The target is a cytochrome c oxidase subunit from flowering plants (Mesangiospermae). Its site is a mostly helical surface, flanked by loops, that mixes aromatic and charged side chains.

Target sequence: MAEIEIKTAPADFRFPTANQTRHCFTRYIEYHKCTAAKGEGSGDCQKFAQYYRSLCPGEWIERWNEQRENGNFPGPL

Starting minibinder, 74 residues: SELMLAETLLMIYRAFSIMVADEYGYQVDENEISNEEVVDLMQKVINQLPEGSEDREFYEMVRDTLIELIEELQ

The two are predicted to dock like this:
Amino acid sequence: MAEIEIKTAPADFRFPTANQTRHCFTRYIEYHKCTAAKGEGSGDCQKFAQYYRSLCPGEWIERWNEQRENGNFPGPL
Amino acid sequence: SELMLAETLLMIYRAFSIMVADEYGYQVDENEISNEEVVDLMQKVINQLPEGSEDREFYEMVRDTLIELIEELQ
């Protein structure tokens, strides 16, 4: 795991800076809050999707979507 | 619903926290690790960062939000 020292760039996977990570994560969160309120088909939420897709590494989006869609909530606490 | 949103947010914050821990060298089975274990990993990442740094403050907010979501869904 320690071999990854690259930063987010076009066509280059890496761990973004905290500022870039904050923007990426915030827009991903905003999109899912928006669709929860308005429905997944709502055009009002599309701007958040455009933002997070441009800010977040594609691999992060796929992993987050996979975890969210699988419903992998750990068992009882 | 509010419960569904909280569950969705928990999964997102959990997935993000696991990604961060992975970048800091922790080996994680993301399908088996408990929510409390994820909080502990984020605390370990936080501890490696300088006090007052922007990175640390952001990860502290993520950790605190994760804790609040876990408590809300208990």
């Amino acid at each position: 795991m320690a071999e990854i020292e690259i930063k987010t760039a076009p066509a280059d996977f890496r761990f973004p800076t905290a500022n870039q990570t904050r923007h990426c994560f915030t827009r991903y969160i905003e999109y899912h809050k928006c669709t929860a309120a308005k429905g997944e088909g709502s055009g009002d939420c599309q701007k958040f999707a455009q933002y997070y897709r441009s800010l977040c590494p594609g691999e992060w989006i796929e992993r987050w979507n996979e975890q969210r869609e699988n419903g992998n909530f750990p068992g009882p606490l | 619903s509010e419960l569904m949103l909280a569950e969705t947010l928990l999964m997102i914050y959990r997935a993000f926290s696991i990604m961060v821990a992975d970048e800091y060298g922790y080996q994680v089975d993301e399908n088996e690790i408990s929510n409390e274990e994820v909080v502990d990993l984020m605390q370990k990442v936080i501890n490696q960062l300088p006090e007052g740094s922007e990175d640390r403050e952001f990860y502290e907010m993520v950790r605190d939000t994760l804790i609040e979501l876990i408590e809300e869904l208990q």

Every verdict on binding comes from a predicted interface score, and the structures too are computed rather than measured. Each mutant is made from, and compared with, the incumbent, the best design so far. Edits always refer to the binder.

## Position 32

What does p.Glu32Asn do? The mutant is about level by the score, so the starting design remains the incumbent. Neither side chain at this loop position holds a target contact, and the loss of some packing by binder Thr8, Leu10 and Met11 has no evident cost.

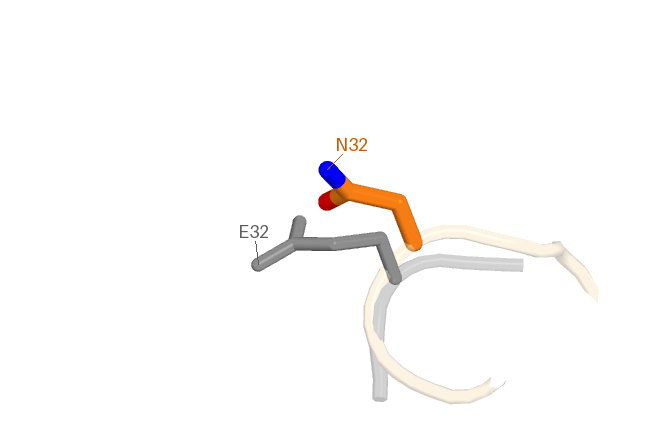
The p.Glu32Asn edit, old side chain gray and new orange, with no target residue (blue in other close-ups) near enough to draw. Throughout, dashed lines are the polar contacts of just the one model drawn; some don't hold up in repeat predictions, and the text doesn't count them.

## Position 7

How does p.Glu7Arg fare? It is predicted to boost binding and is carried forward. The glutamate in helix 1 has no steady partner, whereas arginine hydrogen-bonds to the backbone of target Gly71 and lies against target Leu77. That reach may outweigh the contacts lost by binder Leu10, Glu30 and Asn31.

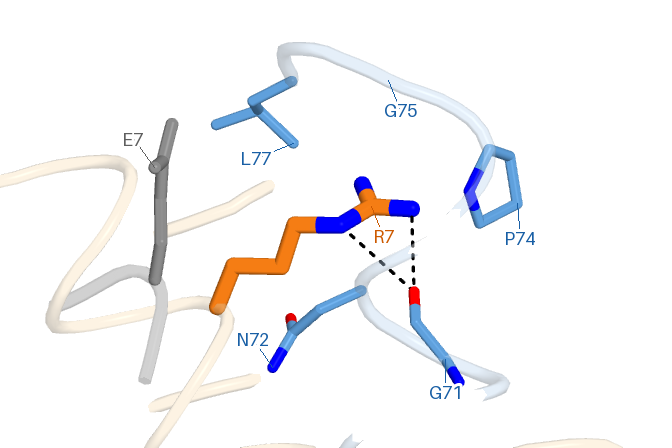
The p.Glu7Arg edit with target Gly71, Asn72, Pro74 and Leu77.

## Position 55

What follows from p.Asp55Glu? The mutant is far inferior by the score. Asp55, in binder helix 3, rests against target Ala18, and with glutamate the complex cannot be modelled reliably. The charge is unchanged, so the extra length may be responsible.

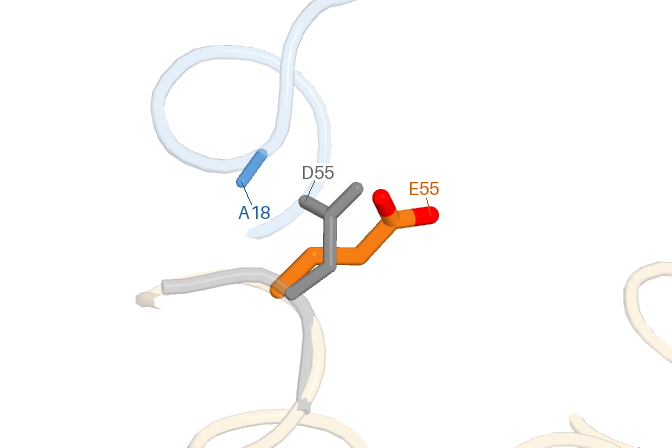
The p.Asp55Glu mutant overlaid on the incumbent's pose, beside target Ala18.

## Position 33

Does p.Ile33Val matter? The mutant is superior by the score and becomes the incumbent. Isoleucine in this loop has no lasting target contact, and the smaller valine only grazes target Pro74, which hardly explains the gain.

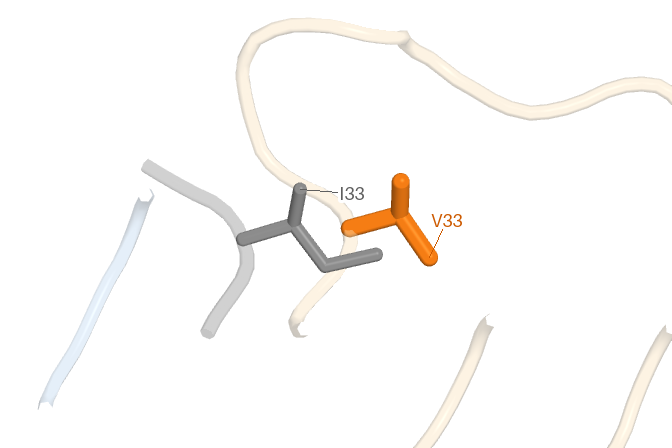
The p.Ile33Val edit, with no target residue close enough to show.

## Glycine at 58

What is the effect of p.Phe58Gly? It is predicted to diminish binding sharply. From helix 3, the phenylalanine packs against target Arg22 and Phe25; with glycine, the binder's placement is uncertain. Losing the ring probably removes that packing, and glycine may also loosen the helix.

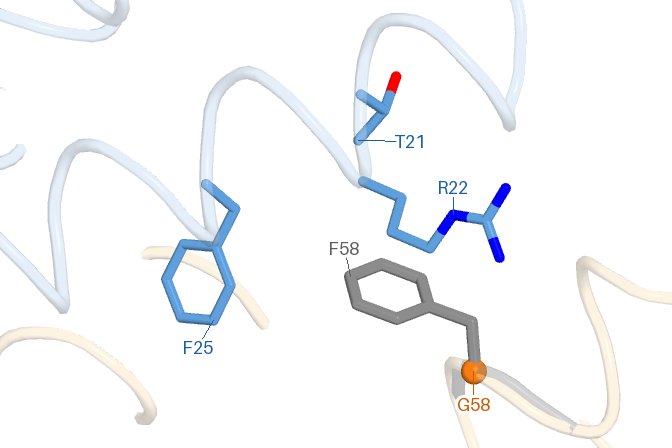
The p.Phe58Gly mutant overlaid on the incumbent's pose, with target Thr21, Arg22 and Phe25.

## Positions 30, 31, 35 and 74

How does p.Glu30Gln + p.Asn31Trp + p.Asn35Lys + p.Gln74Ile compare? It is far inferior by the score. In the incumbent, loop residue Glu30 leans on target Gln67, while the other three only brush the target. The mutant has no dependable docking, and no single edit can be blamed.

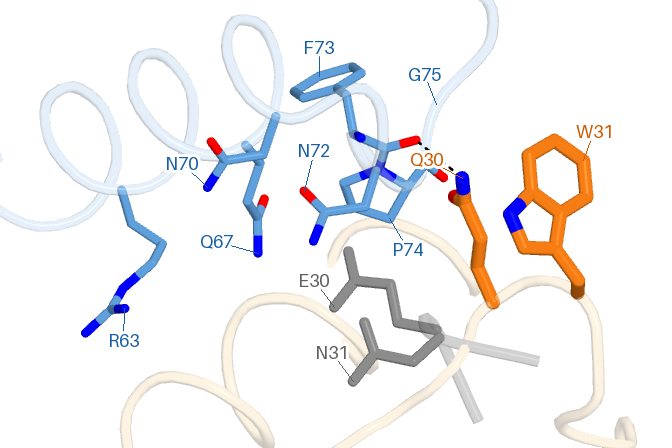
The p.Glu30Gln + p.Asn31Trp edits with target Arg63, Gln67, Asn70 and Pro74.

## Leucine at 58

What about p.Phe58Leu? It is predicted to diminish binding greatly, leaving no trustworthy model of the complex. Leucine is hydrophobic and suits a helix, so the result suggests that target Arg22 and Phe25 favor a broad, flat ring.

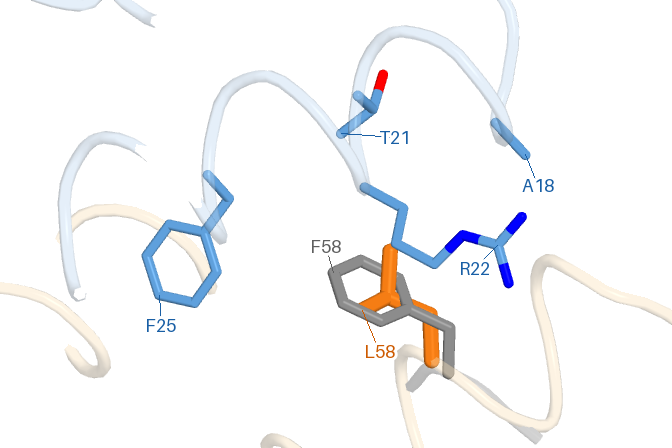
The p.Phe58Leu mutant overlaid on the incumbent's pose, with target Ala18, Thr21, Arg22 and Phe25.

## Positions 7, 22, 32 and 59

Where does p.Arg7Pro + p.Asp22Glu + p.Glu32Asn + p.Tyr59Phe rank? It is superior by the score, and all four edits are carried forward. In binder helix 1, Glu22 forms a salt bridge with target Arg63, where the shorter aspartate had no steady partner. Binder Phe59, in helix 3, settles against target Phe15, which tyrosine only skimmed, and binder Val20 joins it.

Binder position 32 loses a faint touch on target Pro74, while position 7 has no steady contact in either model. The bridge and the added packing are plausible causes, but neither is isolated.

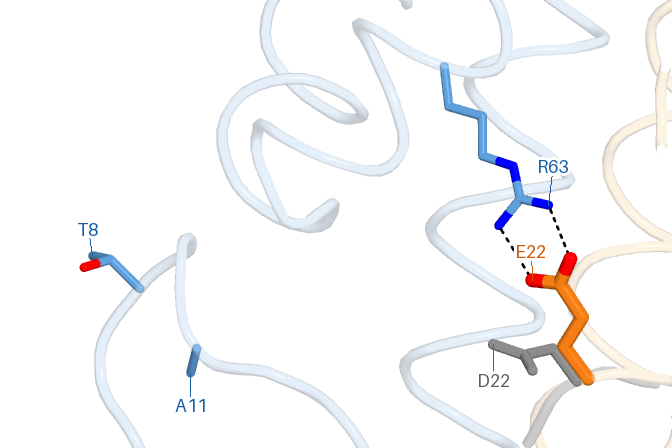
The p.Asp22Glu edit with target Thr8, Ala11 and Arg63.

## Lysine at 4

What does p.Met4Lys bring? The mutant is inferior by the score. Neither residue at this helix 1 position steadily touches the target, yet the binder shifts and its Val20 leaves target Phe15. The effect is presumably indirect.

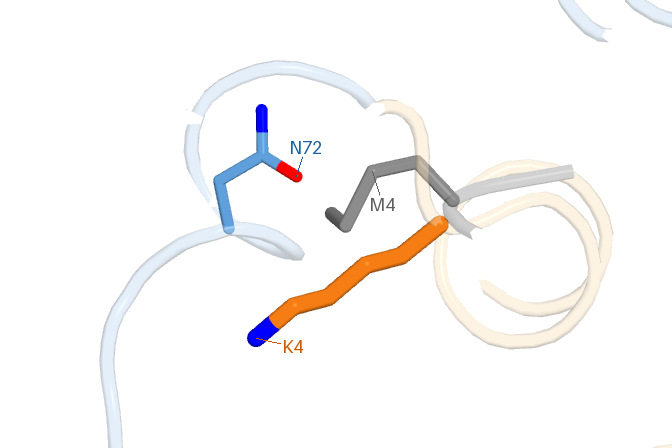
The p.Met4Lys edit near target Asn72.

## Alanine at 4

And p.Met4Ala? It is predicted to diminish binding. Alanine, like methionine, has no steady target partner, and binder Ala15 even gains packing against target Trp64. The contacts do not explain the preference for methionine.

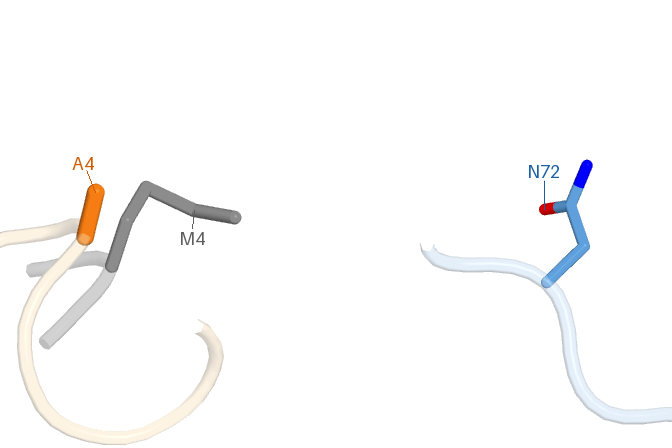
The p.Met4Ala edit near target Asn72.

## Position 16

What happens with p.Phe16Glu? The mutant is far inferior by the score and cannot be placed with confidence. Phe16, in binder helix 1, nestles among target Thr21, Phe25 and Trp64. A carboxylate is probably costly to bury in this largely aromatic patch.

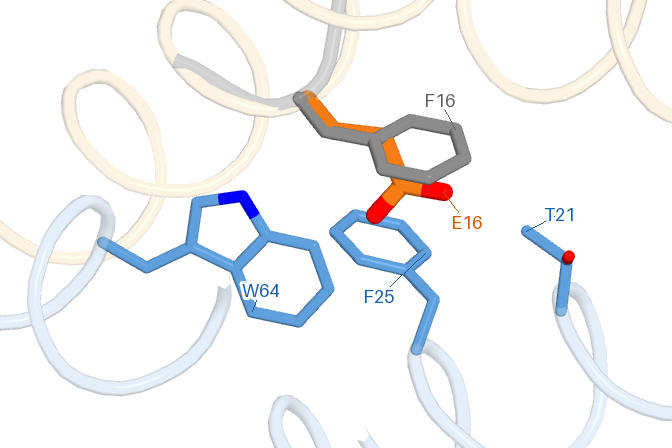
The p.Phe16Glu mutant overlaid on the incumbent's pose, with target Thr21, Phe25 and Trp64.

## Position 9

How does p.Leu9Tyr perform? It is predicted to diminish binding severely. The helix 1 leucine fits against target Ile29 and Lys33, whereas tyrosine yields no reliable arrangement. Its larger, rigid ring may crowd that spot.

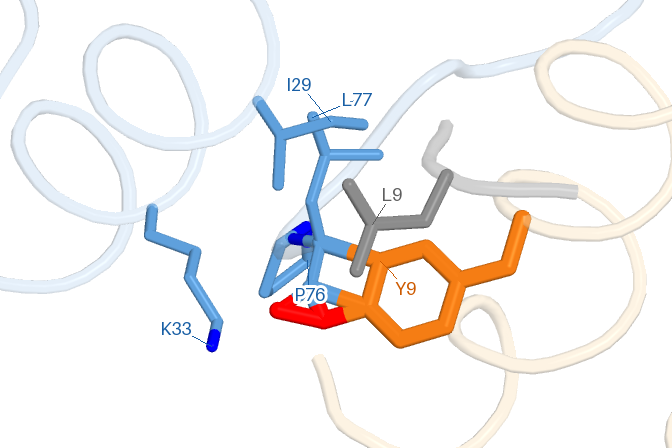
The p.Leu9Tyr edit with target Ile29, Lys33, Pro76 and Leu77.

## Lysine at 58

What comes of p.Phe58Lys? The mutant is far inferior by the score, and its docking is unresolved. Positive charge near target Arg22 may hurt, but the glycine and leucine results point to the missing ring as the shared cause.

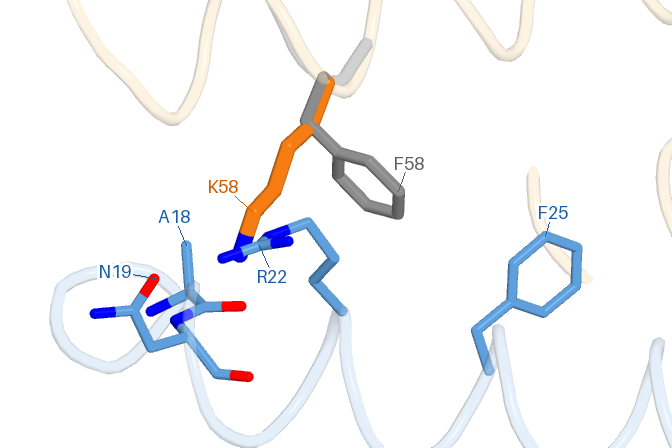
The p.Phe58Lys mutant overlaid on the incumbent's pose, with target Ala18, Asn19, Arg22 and Phe25.

## Positions 5, 16, 22 and 58

What does p.Leu5Phe + p.Phe16Met + p.Glu22Ile + p.Phe58Ile do? It is predicted to diminish binding steeply, with no convincing complex. It enlarges the residue against target Lys33 and Ala36, removes two rings from target Phe25, and takes away the acid paired with target Arg63. Earlier mutants make the ring losses suspect, though the edits are not separated here.

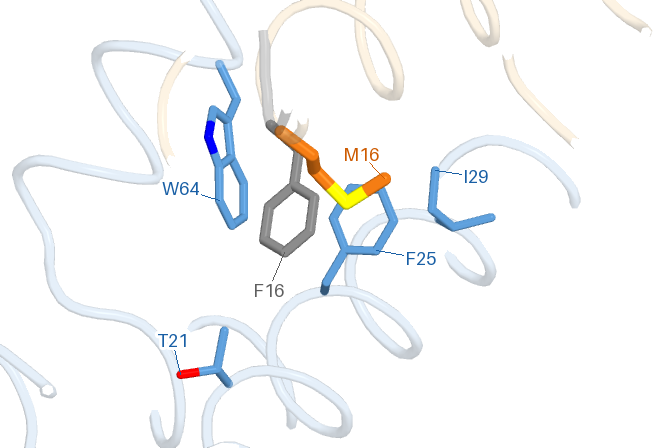
The p.Phe16Met edit overlaid on the incumbent's pose, with target Thr21, Phe25, Ile29 and Trp64.

## Positions 2, 4, 19 and 74

How does p.Glu2Ser + p.Met4Glu + p.Met19Ile + p.Gln74Ser fare? It is far inferior by the score. Binder Ile19 keeps methionine's contacts with target Trp60 and Trp64 and adds target Arg63, while binder Ser74 newly meets target Leu77.

Early in binder helix 1, however, position 2 loses its light contacts, position 4 still has none, and Leu5 and Thr8 part from target Ala36 and Arg68, respectively. That loosening may matter, but it cannot be pinned on one edit.

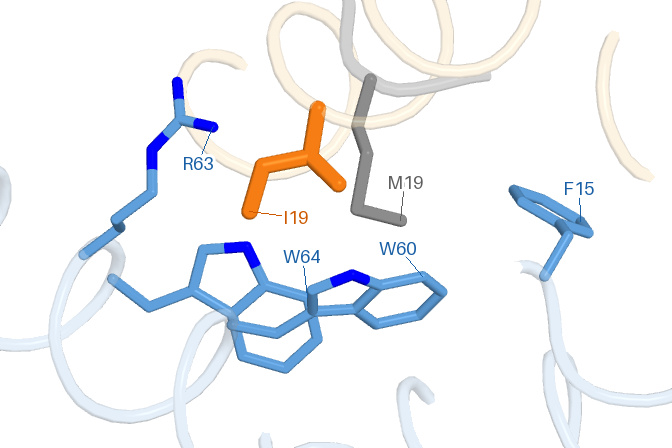
The p.Met19Ile edit with target Phe15, Trp60, Arg63 and Trp64.

## Position 23

What is the effect of p.Glu23Arg? It is predicted to diminish binding greatly. The helix 1 glutamate lies against target Phe15, close to the like charge of target Asp12. Arginine keeps the packing and forms a salt bridge with target Glu59. These contacts look more favorable, so they do not account for the result.

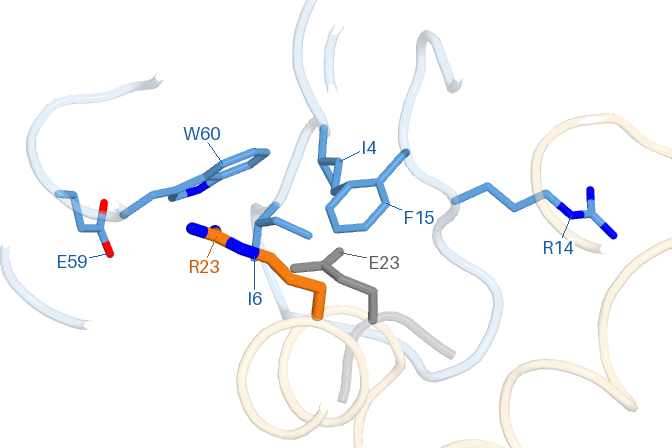
The p.Glu23Arg edit with target Arg14, Phe15, Glu59 and Trp60.

## Position 7 again

What does p.Pro7Arg do? The mutant is superior by the score and becomes the incumbent. Proline has no steady target contact, arginine only brushes target Gly71 and Phe73, and binder Leu5 loses target Lys33. The gain may come from a steadier helix 1, since proline lacks a backbone hydrogen-bond donor. Arginine's earlier advantage over glutamate suggests that its reach helps too.

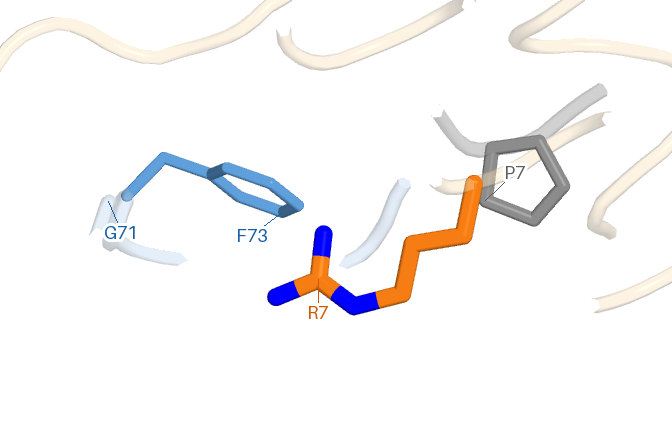
The p.Pro7Arg edit with target Gly71 and Phe73.

## What the target wants

The best design overall: SELMLARTLLMIYRAFSIMVAEEYGYQVDENNVSNEEVVDLMQKVINQLPEGSEDREFFEMVRDTLIELIEELQ

It carries p.Glu7Arg + p.Asp22Glu + p.Glu32Asn + p.Ile33Val + p.Tyr59Phe and is far superior to the start by the score.

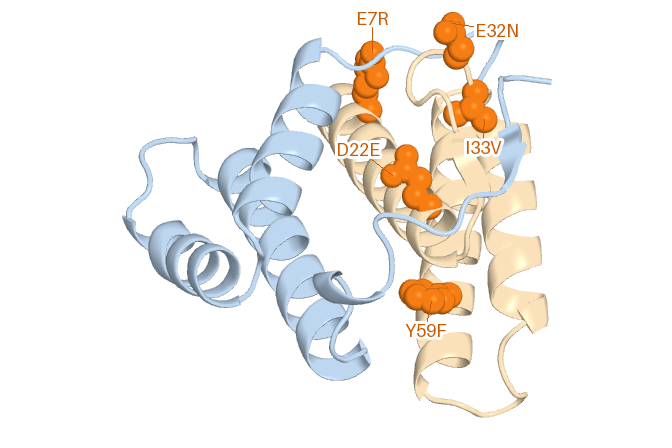
The final complex, target pale blue and binder pale orange, with side chains that differ from the start as orange spheres.

The predictions favor a hydrophobic face on binder helix 1: Leu9 against target Ile29 and Lys33, and Phe16 against target Phe25 and Trp64. Binder Ile12, Tyr13 and Met19 extend that face, though none is tested alone. From binder helix 3, Phe58 supplies a ring for target Arg22 and Phe25 that no tested substitute matches.

Around this core, the predictions favor binder Arg7, Val33 and Met4. Binder Glu22, paired with target Arg63, and binder Phe59 are supported only as part of a combination. They disfavor removing the binder's ring at 16 or 58, putting a bulky tyrosine at 9, lengthening Asp55, placing proline at 7 or reversing the charge of Glu23, even when that reversal offers a new salt bridge.